A minibinder against a BamD-like outer membrane lipoprotein

The target was a BamD-like domain-containing outer membrane lipoprotein from Flavobacteriia, with this sequence: MRIHWTWALSLPLWIACQNPEAEAEALIEAMQSDTSDLADATMQDTSGWRETYAVFEAAAESVESDSLWARYRLIAGDVQSQVPGGALFAIQTYLEVADSLRQRKEGALALFSVAVTFDEKLGDRSRAVQALSMLMDRYPGTQMAETARSYRDVLLFENDESLLDKIHSWQTNEEPQEP

The starting design was a 94-residue minibinder: MSEREEEKLRRIVRRLRDLAVNGVDSVEELERAFSSLLAEEADSLEEFRALFRAKREFYRKLRAYVEAKSYFMSLMARFLYGEDPPDDEFFSPP

Predicted complex (target, then binder):
């Protein structure tokens, strides 16, 4: 019997108007626990993802902590990215975090999420490269920037001509130019 | 080299890139898939040797990609659904 799931979703939405942070935390626990069937069912149902997104959007509006705001907004973006046609909305959400929190780690995480969404959801490697370059510019000399550089280098390696030239060179018995 | 040989090499490069970007979840799995793919595509010992040397350089770049993806996914999962990672993990030099 699944009437408990329907009532739970309705009740949290009403409670979210009065206590949205508590509802968001309950959803996070449900997503991580043995009740992960609830989270899976919510994500597969088109109306369920809108309700889930609204919970996290309301929770973000209710908190004063930049870290909590970013956490709830990034989860909301993750929900958007999993829905057909939701990738561009997710990118807008991530960019709002990235631009609002340029001095914080959450801004770097948001930029990385923009790049992944362009690359994996939209197949737009050019814009993914731009997002990774922006991350490197904003956070120079950091582990996040090095991670972004490694990812960007693979996307730029789309030019198969340079590898093909190296293979041709090795087939003629020329040695590589490396020490 | 002939147009057919060049088309074969382009196909091999594309398959190697697709495998590294989309096909595996760990560095160890990538190594096994790489070796299997090279064995399938090499028709002669000379081709195998050339592709094996190319594998080393290509593998280094693909390994860096897989490690970066794994690192990001771990940090994101911890931030969203676990304990907030300390700022030092993000801002320390590599």
């Amino acid at each position: 019997m699944r009437i408990h799931w329907t009532w739970a979703l309705s009740l949290p939405l009403w409670i979210a108007c009065q206590n949205p942070e508590a509802e968001a935390e309950a959803l996070i626990e449900a997503m991580q626990s043995d009740t992960s069937d609830l989270a899976d069912a919510t994500m597969q149902d088109t109306s369920g993802w809108r309700e889930t997104y609204a919970v996290f959007e309301a929770a973000a509006e209710s908190v004063e902590s930049d870290s909590l705001w970013a956490r709830y907004r990034l989860i909301a973006g993750d929900v958007q990215s999993q829905v057909p046609g939701g990738a561009l909305f997710a990118i807008q959400t991530y960019l709002e975090v990235a631009d609002s929190l340029r001095q914080r780690k959450e801004g770097a995480l948001a930029l990385f999420s923009v790049a992944v969404t362009f690359d994996e959801k939209l197949g737009d490697r050019s814009r993914a490269v731009q997002a990774l370059s922006m991350l490197m510019d904003r956070y120079p000399g950091t582990q996040m920037a090095e991670t972004a550089r490694s990812y960007r280098d693979v996307l730029l390696f789309e030019n198969d001509e340079s590898l093909l030239d190296k293979i041709h060179s090795w087939q003629t018995n020329e040695e590589p130019q490396e020490p | 080299m002939s147009e057919r040989e060049e088309e074969k090499l382009r196909r091999i490069v594309r398959r190697l890139r697709d495998l590294a970007v989309n096909g595996v979840d760990s560095v160890e799995e990538l190594e096994r898939a790489f070796s299997s793919l090279l064995a399938e595509e090499a028709d002669s010992l000379e081709e195998f040797r050339a592709l094996f040397r190319a594998k080393r350089e290509f593998y280094r770049k693909l390994r860096a990609y897989v490690e970066a993806k794994s690192y990001f996914m771990s940090l994101m999962a911890r931030f969203l659904y676990g304990e907030d990672p300390p700022d030092d993990e993000f801002f320390s030099p590599p």

The site was long and mostly helical. The binder's first helix lay against target L163, L164 and I167, near several acidic residues. Its third helix ran from target W170, past V154 and Y151, to a hydrophobic patch around L109, F112, L74 and I75. Its tail, including a short fourth helix, settled by target K105, Q143 and M144. All structures and binding effects here were computed, not measured.

Given R17L, the binder was predicted to bind about as well as the starting design. The arginine, in the first helix, had touched target E158 but sat near the like charge of target R125. Leucine removed that repulsion and reached target F157 as well as E158, with no clear net benefit, so R17 stayed.

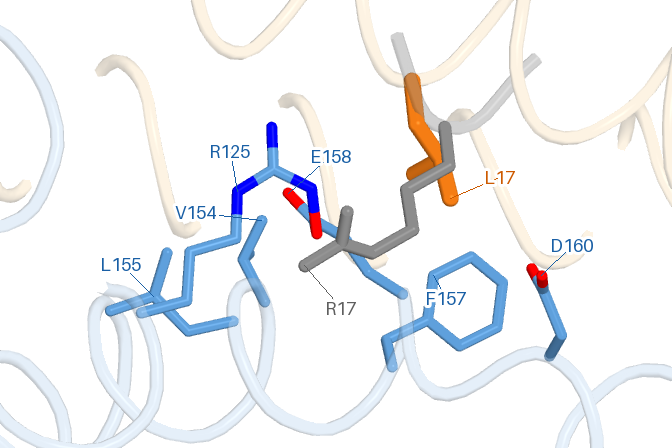
R17L near target R125, F157 and E158, with the old side chain gray, the new one orange and target residues blue. The close-ups each come from a single predicted structure, whose polar contacts are dashed; the text counts only contacts that most of the models share.

For this binder, E6R helped predicted binding. The glutamate in the first helix had only grazed target L164, whereas arginine formed salt bridges with target E161 and D165. Binder R17 also paired with target E158. A positive charge presumably suited this acidic stretch better than a negative one, and the variant became the best design so far.

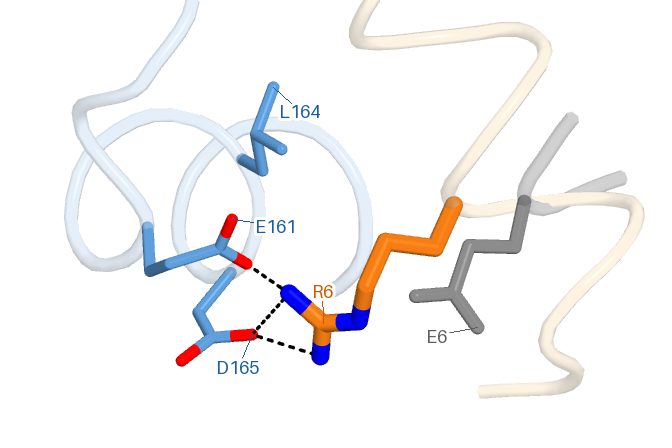
E6R beside target E161, L164 and D165, with the old binder laid onto the new pose.

The bottom line on E5N, F72A, P85Y and D87E together was poorer predicted binding. The variant could not be placed reliably, so its contacts were unknown. Binder F72, in the third helix, had rested on target L109, F112 and M144, while P85 and D87 in the tail had held target K105. Shrinking the ring to a methyl group may have left a hydrophobic gap, but no replacement could be blamed individually. The set was dropped.

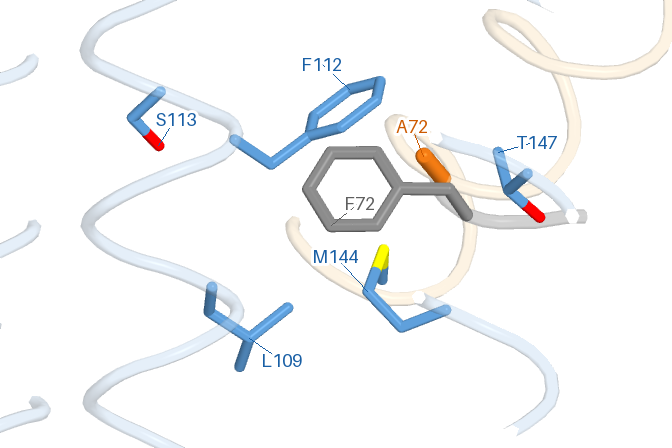
F72A with target L109, F112 and M144.

With R53L, K61R, F72D and F90Y, predicted affinity fell sharply, and no dependable binding arrangement emerged. Binder R53 and K61 had touched target W170 and F157, respectively, and both phenylalanines had met target L109 and M144. Putting aspartate into that nonpolar patch was a plausible cost, though the other replacements may have contributed. None was kept.

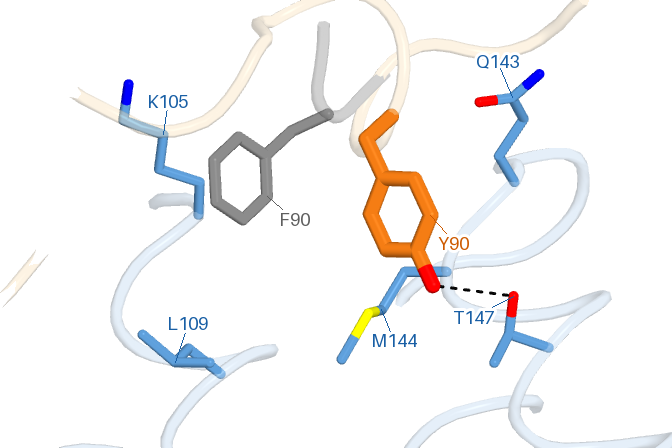
F90Y with target K105, L109 and M144.

The modelled interaction between the target and the Y71F variant was essentially unaffected. Either ring, projecting from the binder's third helix, lay against target Q143, suggesting that the hydroxyl contributed little. Tyrosine was retained.

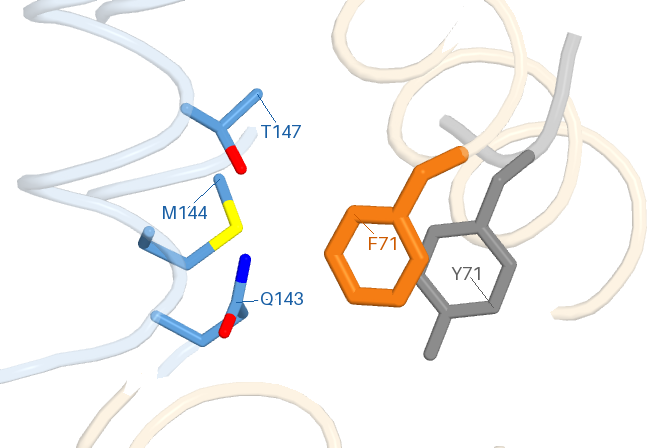
Y71F with target Q143, M144 and T147.

When introduced into the binder's tail, S92G improved predicted binding and was carried forward. Serine and glycine made the same backbone hydrogen bond with target Q143. Elsewhere, binder F72 gained target S113 and V116, and binder P94 reached target T142. Glycine's conformational freedom may have let the binder settle differently, but the local contacts did not explain the gain.

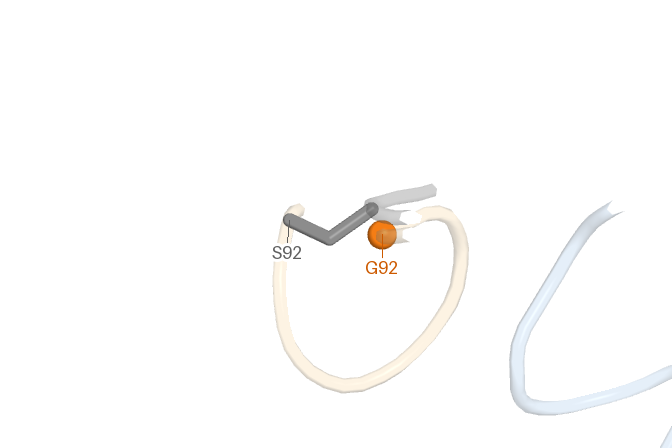
S92G, with no target residue close enough to be drawn.

Given E57R, L80V and F90V, the binder was expected to bind worse. Binder position 57 went from slight contact with target L163 and W170 to none that persisted. Valine at 80, near the end of the third helix, kept target I75 but lost L74, and valine at 90 kept target K105 and M144 but lost L109. Binder R6 and R10 also lost their salt bridges to target E161. The losses were too scattered to single out a cause, and the variant was set aside.

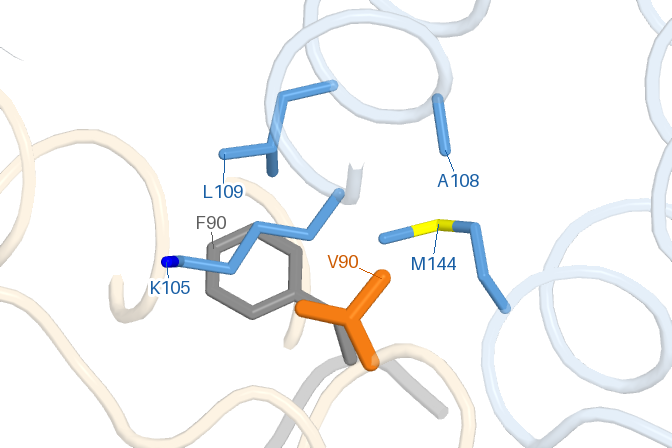
F90V with target K105, L109 and M144.

On its own, L80V greatly hindered predicted binding and was not kept. Like leucine, valine touched target L74 and I75 and preserved the backbone hydrogen bond to target R71, so its own contacts gave no explanation. Farther away, binder K69 lost its salt bridge to target E120, F72 traded target V116 for M144, and D84 approached the like charge of target E106. In this background, the shorter side chain may have changed how the helix sat.

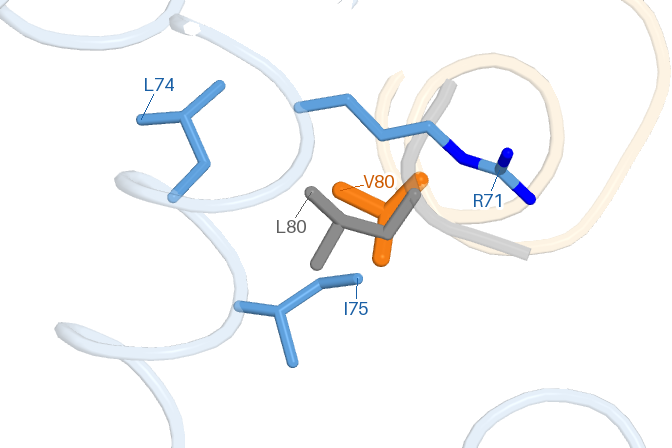
L80V with target R71, L74 and I75.

The verdict on E46S, E47N and F72L was much poorer predicted binding. Early in the binder's third helix, position 46 lost a marginal contact with target Q171, which position 47 still touched. Leucine at 72 kept target F112 but exchanged L109, S113 and V116 for M144 and T147. This hinted that the patch preferred a broad aromatic ring to a branched aliphatic chain, although F72L was not tested alone. The variant was discarded.

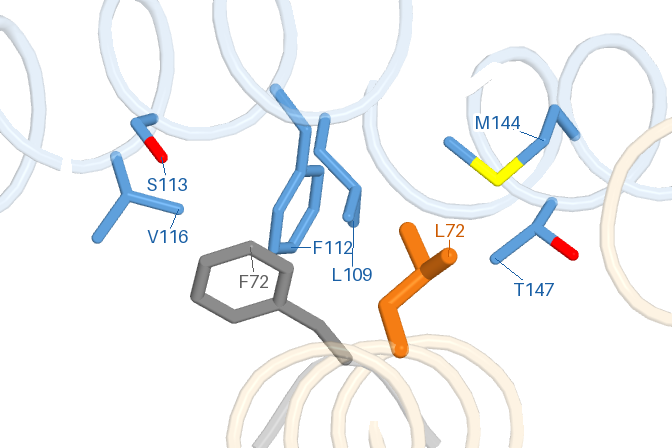
F72L with target L109, F112, S113, V116, M144 and T147.

With D18N, L51E and K69W, predicted affinity dropped steeply, leaving no trustworthy model of the complex. Binder D18 had formed a salt bridge with target R125, and K69 with target E120, while L51 had brushed target I167. Neither asparagine nor tryptophan could supply those charges, which may have mattered, as might the new charge at 51. The best design so far was unchanged.

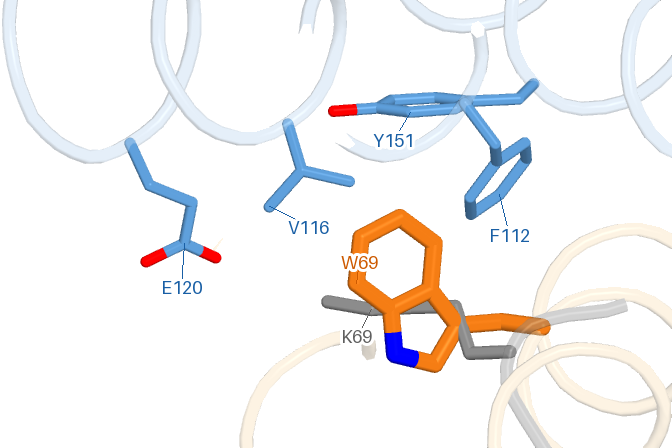
K69W with target F112, V116, E120 and Y151.

The computed interaction between the target and the variant carrying E5L, E47Y, A54F and Y81D suffered badly, and its placement was uncertain. Binder A54 had sat against target I167, where phenylalanine might have been too bulky. Binder Y81, at the end of the third helix, had covered target M31, Q32 and I75, a largely nonpolar surface that would be expected to suit aspartate poorly. These possibilities could not be separated, and the set was dropped.

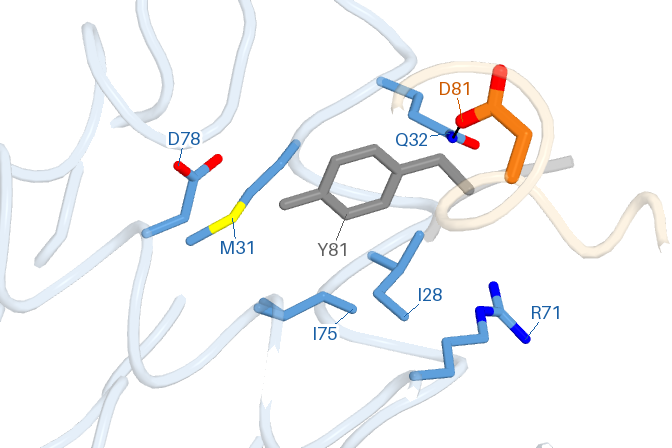
Y81D with target M31, Q32, I75 and D78.

Introduced together, V21R, Y71R and Y81F improved predicted binding. Binder V21 had made no lasting contact, but arginine reached target D119 for a salt bridge, despite the nearby positive charge of target R125. Arginine at binder position 71 kept the contacts with target Q143 and T147 and added a hydrogen bond to T147. Phenylalanine at 81 retained the backbone hydrogen bond to target Q32 while shifting from M31 and I75 toward I28. The new polar interactions were plausible contributors, and all three replacements were carried forward.

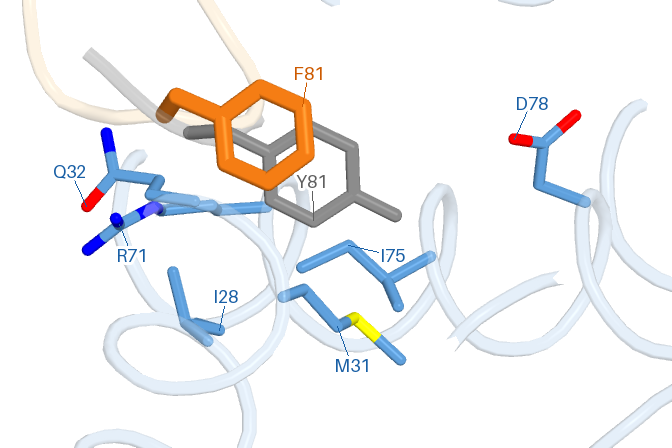
Y81F with target I28, M31, Q32 and I75.

Given Y65F, D84R and E89A, the binder was predicted to bind far worse, with no reliable position on the target. Binder Y65 had lain on target Y151 and V154, and E89 had only skimmed target Q143. Binder D84, in the loop after the third helix, had paired with target K105, so reversing its charge could have turned attraction into repulsion. The lost tyrosine hydroxyl could also have mattered. None was retained.

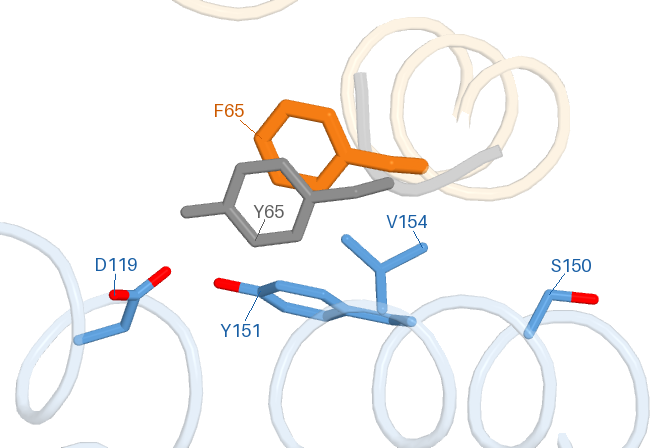
Y65F with target D119, Y151 and V154.

For this binder, R71L, L75F and M76L strongly hindered predicted binding, and the new contacts could not be established. All three lay in the third helix. Leucine could not reproduce the hydrogen bond from binder R71 to target T147. Binder L75 had been just within reach of target L109 and M144, and M76 had met target L74 and L109. Extra hydrophobicity was apparently not enough here, and the set was rejected.

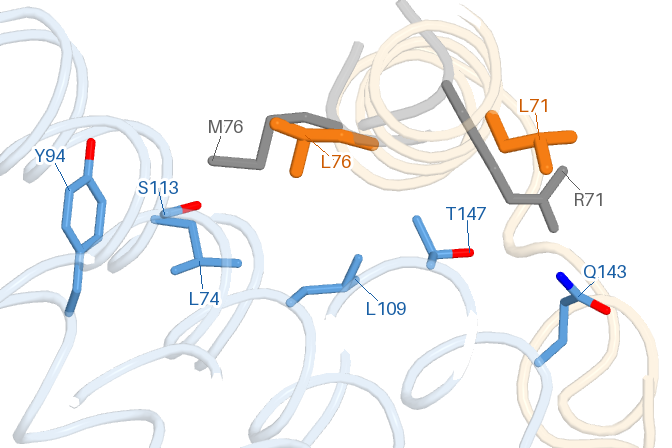
M76L and R71L with target L74, L109, Q143 and T147.

The bottom line on K55S, F79W and L80I was improved predicted binding. Binder position 55 gave up faint contacts with target L164 and H168. Tryptophan at 79 kept target R71, E106 and L109 and exchanged A70 and L74 for S67 and K105. Isoleucine at 80 lost target L74 but held I75 and the backbone hydrogen bond to target R71. These exchanges did not clearly account for the gain, and the three went forward together.

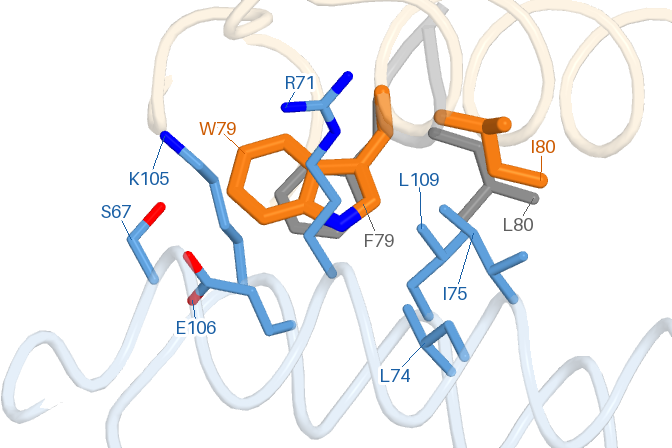
F79W and L80I with target S67, R71, I75, K105, E106 and L109.

With F90V alone, predicted affinity increased, making this the best design so far. Valine in the binder's fourth helix kept the phenylalanine's contacts with target K105, L109 and M144, including the backbone hydrogen bond to M144. Binder L75 now rested on target L109, and M76 regained target L74, so the smaller residue may have let the third helix seat better. Its earlier appearance in a poorer variant had come with other replacements and a different background.

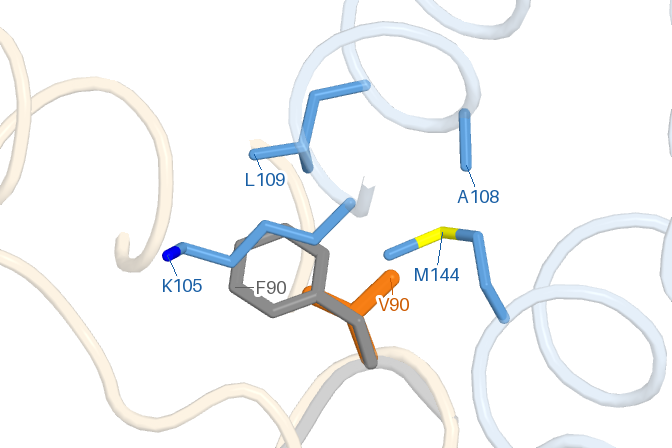
F90V with target K105, A108, L109 and M144.

The predicted interaction between the target and the variant with F58V, M76R, W79L and I80V benefited, and all four were kept. Binder M76 had touched target L74 and L109. Arginine kept L74 while adding a salt bridge to target D78 and a hydrogen bond to target S113, a fitting use of its long aliphatic stem and charged tip. Valine at 58 retained only target I167, and leucine at 79 covered less surface than tryptophan, though binder residues 79 and 80 both kept their backbone hydrogen bonds to target R71. The arginine may have outweighed the lost packing, but it was never isolated. Valine at 80, costly earlier, was accommodated among these new neighbours.

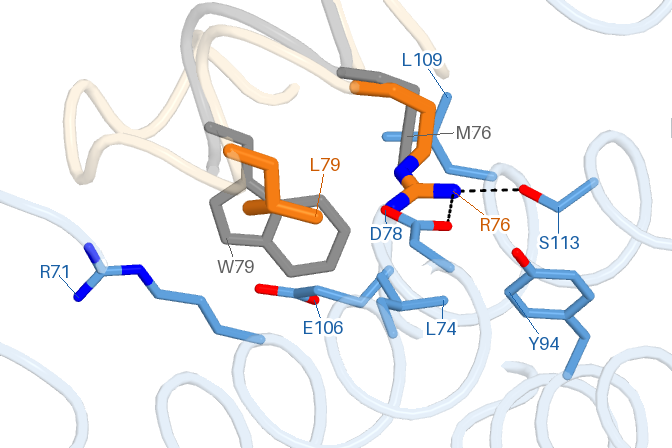
W79L and M76R with target R71, L74, D78, E106 and S113.

That variant was the best overall, with a confidently modelled interface and far better predicted binding than the start: MSEREREKLRRIVRRLRDLARNGVDSVEELERAFSSLLAEEADSLEEFRALFRASREVYRKLRAYVEAKSRFMSLRARLVFGEDPPDDEVFGPP

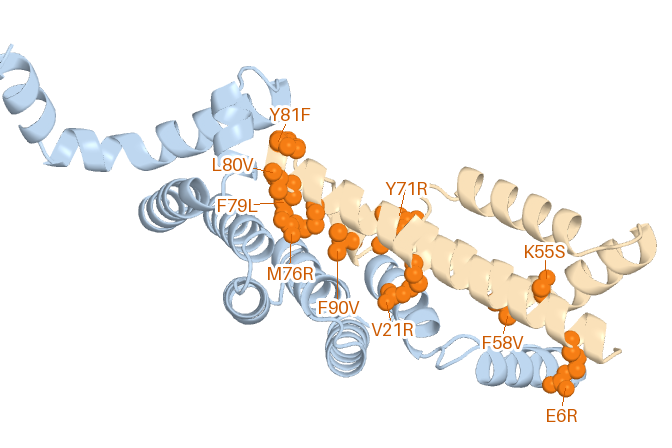
The whole final complex, with the target pale blue, the binder pale orange and side chains that differ from the start shown as orange spheres.

Taken together, the predictions favored a nonpolar strip bordered by matched charges. The strip included binder F72 on target L109, F112 and V116, Y65 on target Y151 and V154, and F81 on target I28 and M31, with aliphatic L9, V13 and V58 along target L163, L164 and I167. In the tail, binder F91 lay by target Y139, valine sufficed at 90 and glycine was preferred to serine at 92, both keeping backbone hydrogen bonds to the target.

Around that strip, the predictions favored basic binder residues facing target acids: R10, R14 and R17 by E161 and D160, R21 by D119, K61 by D153, K69 by E120 and R76 by D78. Arginine at binder position 6 helped when introduced, although it was not among the final contacts. Target K105 called for the opposite charge, supplied by binder D84 and D87. The changes to avoid, judging mostly from combined replacements, were removing the aromatic rings at binder positions 72 and 81, putting acids there, and breaking the charge pairs at 69 and 84. Valine at 80 was a risk on its own and fared well only alongside other changes.